# Recognition of a Lachnoanaerobaculum DUF1492 protein by a nanobody

The target is a DUF1492 domain-containing protein from Lachnoanaerobaculum: MTAKEYLRQLKTLDCLIKAKELEKERLISLAEKVSVSLSEKVQGGSGGGAENAIVDSVDLEKEITADIKKLVELLEEARGFINKLDNERYKAVLSMRYISDMTFETIADTMHYSLGTIHNLHARGLKEFDKVFSEKK

The starting binder is a nanobody: QVQLVESGGGLVQAGGSLRLSCAASGFTSSNRYMAWFRRAPGKEREFVAAIVLSNGSSFYTDSVKGRFTISRDHAKNTVSLQMNSLRPEDTAVYYCATSSGGAIFDYWGQGTRVTVSA

Predicted starting complex, target first:
């Protein structure tokens, strides 16, 4: 696994958690709509849709909790590797890019550097990260 | 702006207990979890425990499992760390932290010192 692939996992997992949270909210809303519909009609044996949505939302909440735990562990590990770098500017750029999920434009504005300088620091920072990451793996 | 204030640190003998508290203000729905970290003298900061704010699920580093318990008080908007069976290696400054909606711990308290004497 490359340094860039390793660091991108943070964004990927955060996006996955957000997607699962939205799906959980959709399932809860669906369960409410089915329950209201049943209360407005005389029906027998038609509660299975609401029950399935509730069960699916509970299962999804368990997945979300596990993913948050993984995200916390991965954040702390990645921050630890970044902190082992010798160059403070590499630390700053990699932290802003991958830990804070900032765009290169925002990083450049924050550090008062040109965008070209930030791209250069990022490329060099990844090379140094790869040395630290490879030694610990 | 999220603000975090730790309290409850002090000097305790090995085998003793302490309860740390983290008072939080300025939380929004984007804050997903709170965590405790610690920094021993001359060492890097390390993760201790975290709690998922939506459902109360908790996680611990291996060295504190079974001894420390993280919990939340919804009424006071505080997170606590109950530390039992304390050991000298638990001596550190303890910090609480949260994320403001991104993938990082970007809000930190000032820390509370815990000293465990042999």
């Amino acid at each position: 696994m490359t340094a860039k692939e390793y660091l991108r996992q943070l964004k990927t997992l955060d996006c996955l958690i957000k997607a699962k949270e939205l799906e959980k909210e959709r399932l809860i809303s669906l369960a409410e709509k089915v329950s209201v519909s049943l209360s407005e009609k005389v029906q027998g044996g038609s509660g299975g849709g609401a029950e399935n949505a509730i069960v699916d939302s509970v299962d999804l909440e368990k997945e979300i909790t596990a993913d948050i735990k993984k995200l916390v562990e991965l954040l702390e590990e990645a921050r630890g590797f970044i902190n082992k770098l010798d160059n403070e500017r590499y630390k700053a750029v990699l932290s802003m890019r991958y830990i804070s999920d900032m765009t290169f434009e925002t990083i450049a504005d924050t550090m008062h550097y040109s965008l070209g300088t930030i791209h250069n620091l990022h490329a060099r920072g990844l090379k140094e990260f790869d040395k630290v990451f490879s030694e610990k793996k | 702006q999220v603000q975090l204030v730790e309290s409850g640190g002090g000097l305790v003998q090995a085998g003793g207990s302490l309860r740390l508290s983290c008072a939080a203000s300025g939380f929004t729905s984007s804050n997903r979890y709170m965590a405790w970290f610690r920094r021993a003298p001359g060492k890097e900061r390390e993760f201790v425990a975290a709690i998922v704010l939506s459902n109360g699920s908790s996680f611990y580093t291996d060295s504190v499992k079974g001894r420390f318990t993280i919990s939340r008080d919804h009424a006071k908007n505080t997170v606590s760390l109950q530390m039992n069976s304390l050991r000298p290696e638990d001596t550190a400054v303890y910090y609480c932290a949260t994320s403001s909606g991104g993938a990082i711990f970007d809000y930190w308290g000032q820390g509370t010192r815990v000293t465990v004497s042999a």

The site is mostly helical, with hydrophobic target residues (Leu10, Ile68, Val72, Leu75, Ile99) among charged ones (Asp14, Lys18, Glu21, Glu61). Numbering is sequential along each chain and follows no antibody scheme.

All structures and binding changes here are computed predictions, not measurements. Each design is compared with the parent sequence, the best so far. The first parent has no reliably modelled position on the target.

## 1. Arg32 to Val and Phe59 to Ser

If we change Arg32 to Val in CDR1 and Phe59 to Ser in CDR2, we see looser predicted binding. Neither nanobody docks convincingly, so contacts cannot explain the loss. Both replacements are dropped.

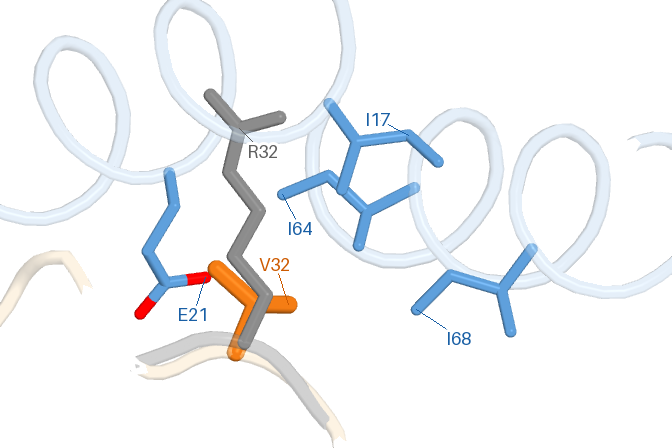
Arg32 (gray) to Val (orange), with the parent overlaid on the new pose, near target Ile17, Glu21 and Ile68 (blue). Here and below, any dashes link polar atoms that lie close in one sampled model; a bond that most other predictions lack is treated as absent in the text.

## 2. Tyr33 to Leu and Ser57 to Arg

Tyr33 to Leu in CDR1, with Ser57 to Arg in CDR2, is a probable impairment. Placement remains uncertain, leaving the cause unknown, and the parent sequence stands.

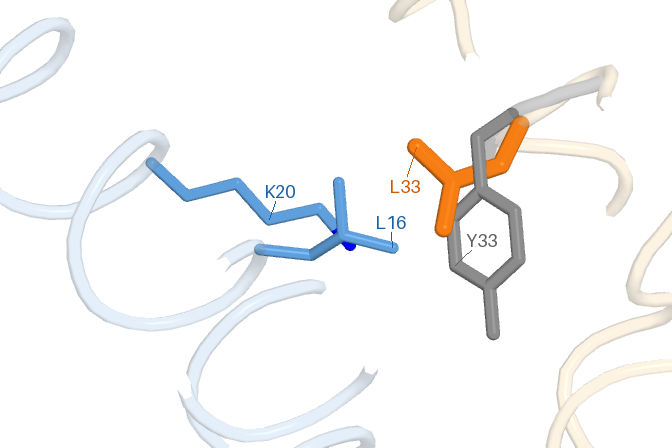
Tyr33 to Leu, with the parent overlaid on the new pose, near target Leu16 and Lys20.

## 3. Ile104 to Gly

With Ile104 to Gly applied in CDR3, predicted binding is enhanced. The nanobody now takes a defined position, with the Gly104 backbone hydrogen-bonded to the backbone of target Ile99. Removing a branched side chain plausibly lets the two main chains approach. This design becomes the parent sequence.

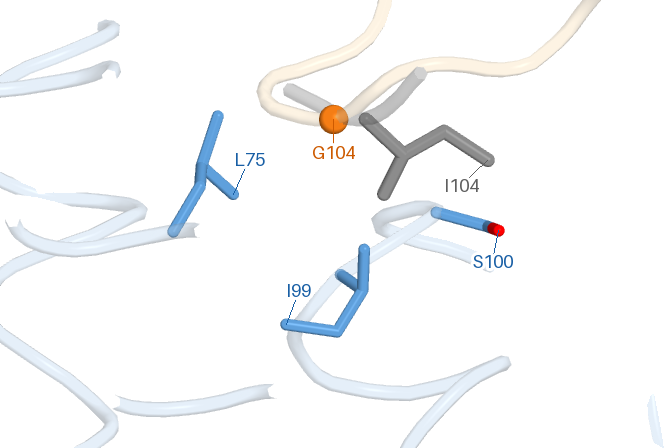
Ile104 to Gly near target Leu75, Ile99 and Ser100.

## 4. Tyr33 to Asp and Val52 to Tyr

If we introduce Tyr33 to Asp in CDR1 and Val52 to Tyr in CDR2, modelled binding is much looser. Both original residues rest against target Ile68, whereas the variant cannot be placed reliably. A charge beside this hydrophobic residue, crowding by the new ring, or both may be responsible. Neither replacement is kept.

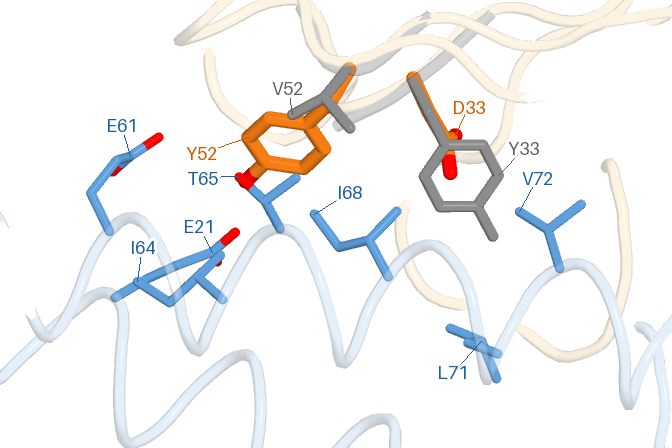
Tyr33 to Asp and Val52 to Tyr, overlaid on the parent pose, near target Thr65, Ile68 and Val72.

## 5. Asn55 to Ser

Asn55 to Ser in CDR2 is probably neutral in the model. Serine still lies against target Glu61 but loses asparagine's hydrogen bonds to Glu61 and Thr65. Binder Arg32 may compensate, gaining contact with target Lys18 and a salt bridge to target Glu21. The parent sequence stays.

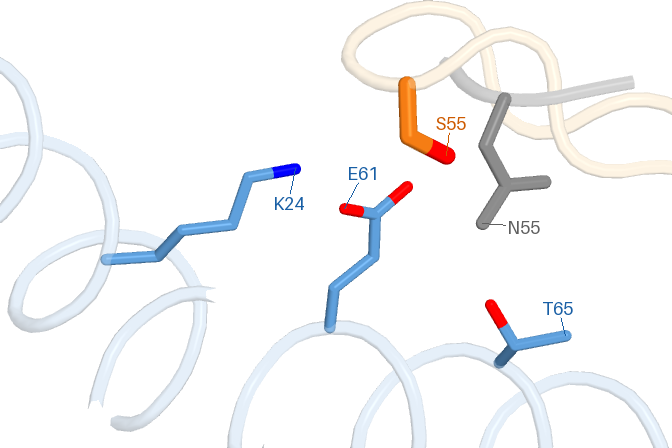
Asn55 to Ser near target Lys24, Glu61 and Thr65.

## 6. Phe59 to Gln

With Phe59 changed to Gln in CDR2, expected binding is greatly reduced. The ring lies against target Ile68 and Lys69, and without it the docking becomes uncertain. A flexible polar amide is presumably a poor cover for isoleucine and the hydrocarbon stem of lysine. Phe59 remains.

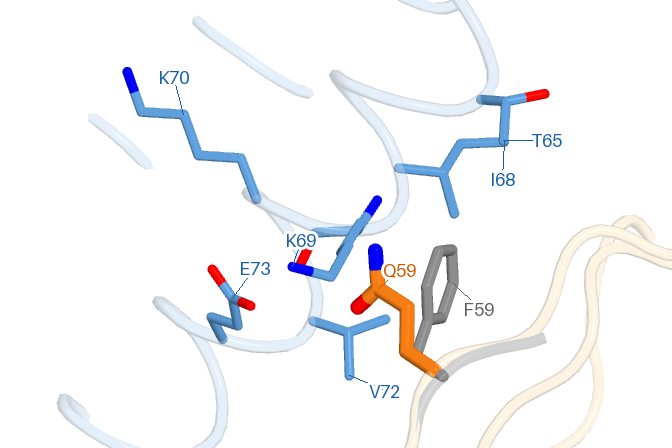
Phe59 to Gln, overlaid on the parent pose, near target Ile68, Lys69 and Val72.

## 7. Phe59 to Asp

If we change Phe59 to Asp, we see looser predicted binding. Aspartate could in principle pair with target Lys69, but no dependable complex emerges. The ring's nonpolar contact with target Ile68 and Lys69 appears more valuable than a complementary charge, and the replacement is discarded.

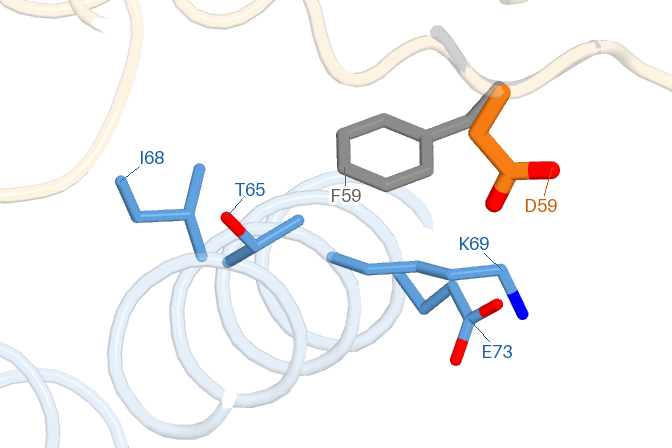
Phe59 to Asp, overlaid on the parent pose, near target Ile68 and Lys69.

## 8. Asn55 to Ser and Ala103 to Pro

Asn55 to Ser in CDR2, with Ala103 to Pro in CDR3, gives a large predicted improvement. Alanine touches target Asp14, while proline also reaches target Leu10 and Ile99. Ser55 keeps the hydrogen bond to target Glu61 but loses that to Thr65. Binder Arg32 again engages target Lys18 and Glu21, and binder Tyr33 leaves target Val72.

Because Ser55 alone changes little, proline probably supplies the gain, alone or in concert with it, by covering hydrophobic surface and stiffening the loop. Both replacements enter the parent sequence.

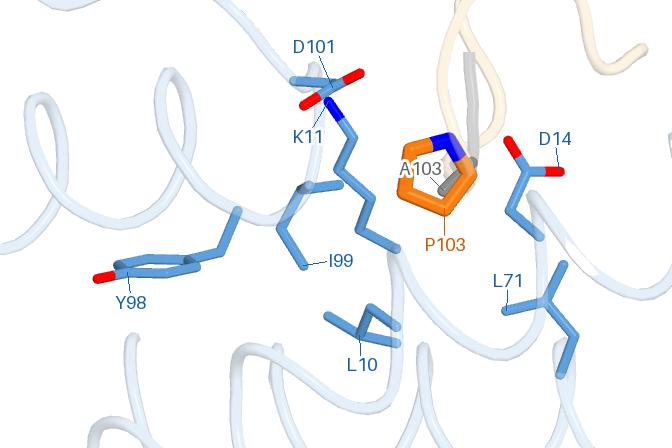
Ala103 to Pro near target Leu10, Asp14 and Ile99.

## 9. Tyr33 to Pro

With Tyr33 to Pro applied in CDR1, computed binding is sharply reduced. The aromatic contact with target Ile68 disappears, along with any well-defined placement. Proline also lacks a backbone NH and may distort the local fold. Tyr33 is retained.

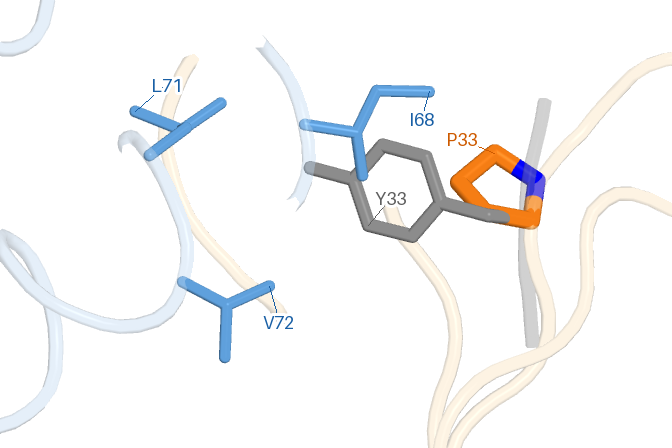
Tyr33 to Pro, overlaid on the parent pose, near target Ile68, Leu71 and Val72.

## 10. Asp106 to Ser

If we introduce Asp106 to Ser in CDR3, modelled binding loosens. Either residue only grazes target Ser100, but binder Phe59 and Phe105 both lose contact with target Val72. The aspartate may therefore act indirectly, helping to position the binding surface, and it stays.

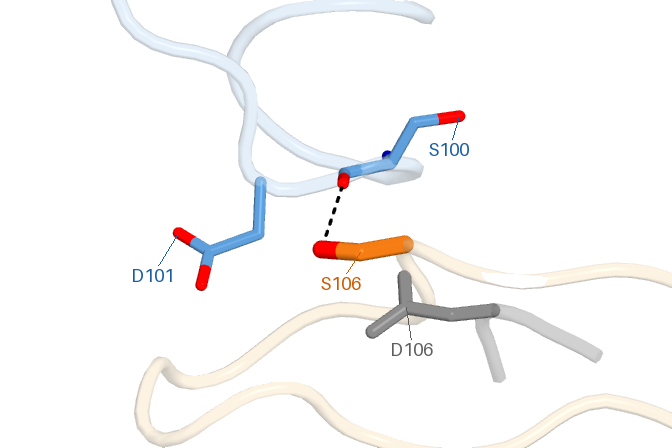
Asp106 to Ser near target Ser100 and Asp101.

## 11. Val52 to Ser and Gly102 to Asn

Val52 to Ser in CDR2, with Gly102 to Asn in CDR3, gives a large predicted impairment. In the parent, Val52 presses against target Thr65 and Ile68, while Gly102 skims target Asp14 and Ile99 through Asp101. The variant has no reliable orientation. Lost nonpolar packing and a strained loop are both possible causes, and neither replacement is adopted.

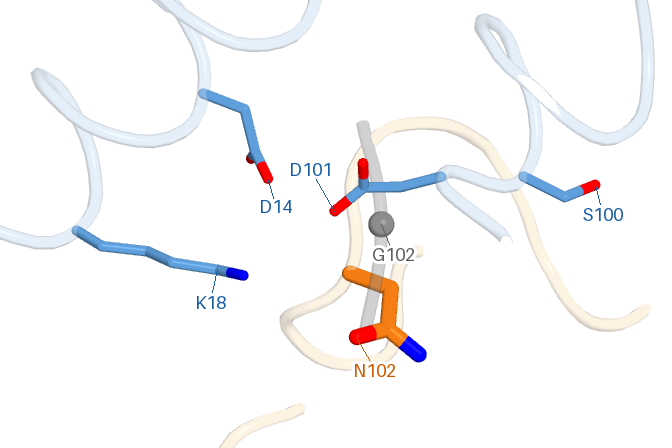
Gly102 to Asn, overlaid on the parent pose, near target Asp14, Lys18 and Asp101.

## 12. Gly102 to Phe

With Gly102 changed to Phe, expected binding is reduced. The ring turns glancing contacts with target Ser100 and Asp101 into close packing, but binder Pro103 loses target Ile99. Bulk here seems to displace a more useful contact next door. Gly102 remains.

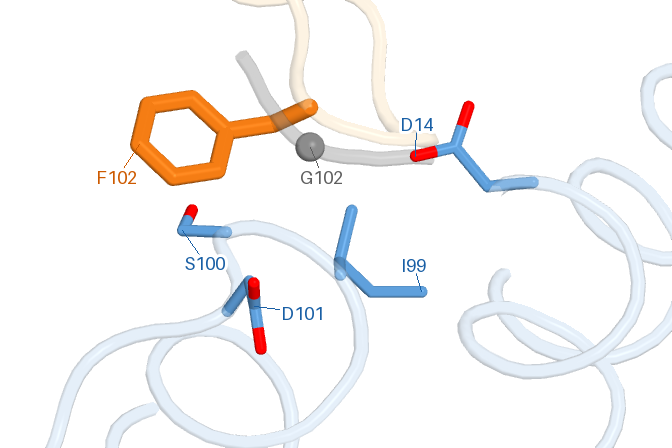
Gly102 to Phe near target Ile99, Ser100 and Asp101.

## 13. Ser100 to Gly

If we change binder Ser100 to Gly in CDR3, we see tighter predicted binding. Neither residue touches the target consistently, so contacts do not explain the gain. Glycine may simply make the bound loop shape easier to adopt. This design becomes the parent sequence.

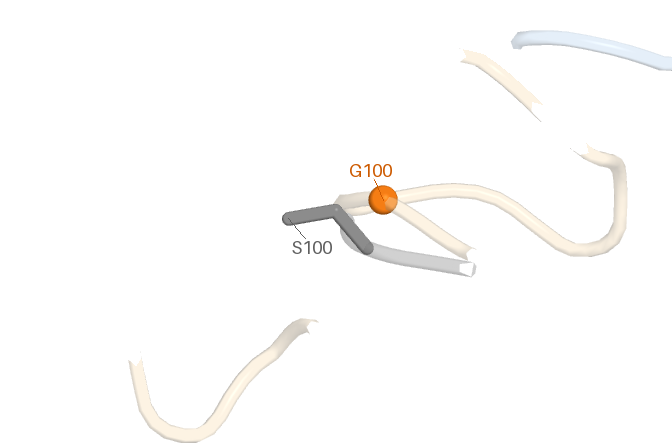
Binder Ser100 to Gly, with no target residue near enough to draw.

## 14. Gly100 to Ala and Pro103 to Ile

Gly100 to Ala with Pro103 to Ile, both in CDR3, is a probable severe impairment. Binder position 100 still makes no steady contact. Isoleucine keeps target Leu10 and Asp14 but trades hydrophobic Leu71 and Ile99 for charged Lys11 and Asp101. Binder Arg32 leaves target Lys18, and binder Arg45 and Ser54 lose hydrogen bonds to target Arg79 and Lys24, respectively. Either replacement could shift the loop, and both are dropped.

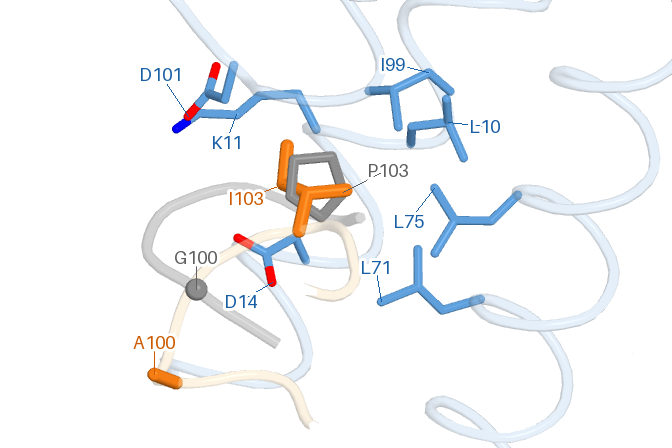
Gly100 to Ala and Pro103 to Ile, with target Leu10, Asp14, Leu71 and Ile99.

## 15. Asn31 to Thr and Gly101 to Glu

With Asn31 to Thr in CDR1 and Gly101 to Glu in CDR3, predicted binding is enhanced. Position 31 has no lasting target contact before or after. Glu101 preserves glycine's backbone hydrogen bond to target Lys18, and binder framework Arg45 gains packing against target Arg79. Attraction between the glutamate and lysine may help, but neither replacement is tested alone. Both are kept.

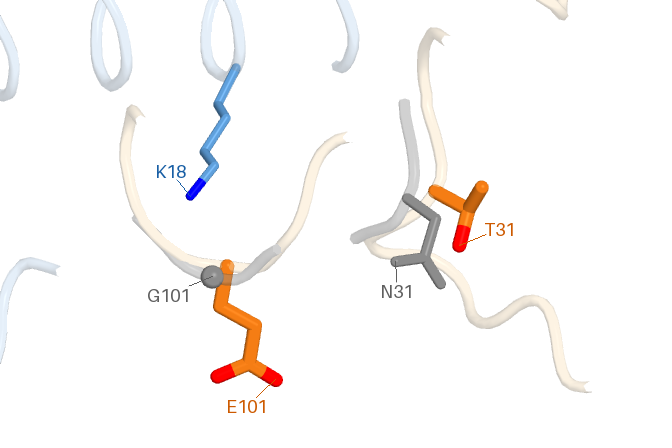
Asn31 to Thr and Gly101 to Glu, with target Lys18.

## What the target asks of a binder

Design 15 is the best overall, with far better predicted binding than the start. It carries Thr31, Ser55, Gly100, Glu101, Pro103 and Gly104: QVQLVESGGGLVQAGGSLRLSCAASGFTSSTRYMAWFRRAPGKEREFVAAIVLSSGSSFYTDSVKGRFTISRDHAKNTVSLQMNSLRPEDTAVYYCATSGEGPGFDYWGQGTRVTVSA

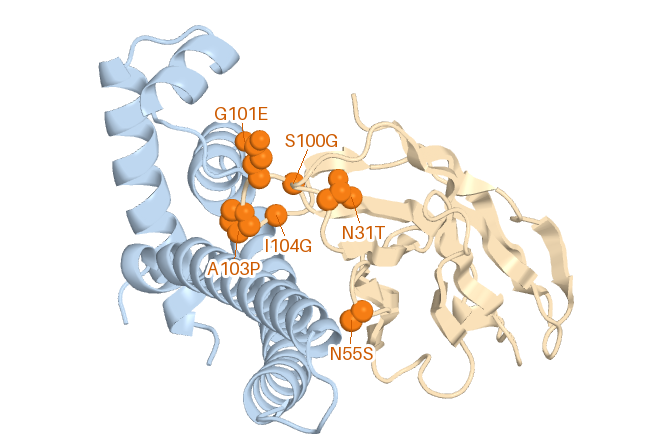
The final complex, with the target pale blue, the binder pale orange and side chains differing from the start as orange spheres.

The predictions favor aromatic or aliphatic side chains along the target helix bearing Ile68, Val72 and Leu75, supplied by binder Tyr33, Val52, Phe59, Phe105 and framework Phe47. In CDR3 they favor Pro103 against target Leu10 and Ile99, Gly104 for backbone pairing with Ile99, glycines at 100 and 102, and Asp106. Polar contacts surround this core: binder Arg32 forms salt bridges with target Asp14 and Glu21, while binder Ser54 and Glu44 hydrogen-bond to target Lys24 and Asn83, respectively.

The predictions disfavor polar residues at binder position 59, proline at 33, a bulky ring at 102 and serine at 106. Replacing Arg32, Val52 or Pro103 also looks unfavorable, although that evidence comes only from paired replacements.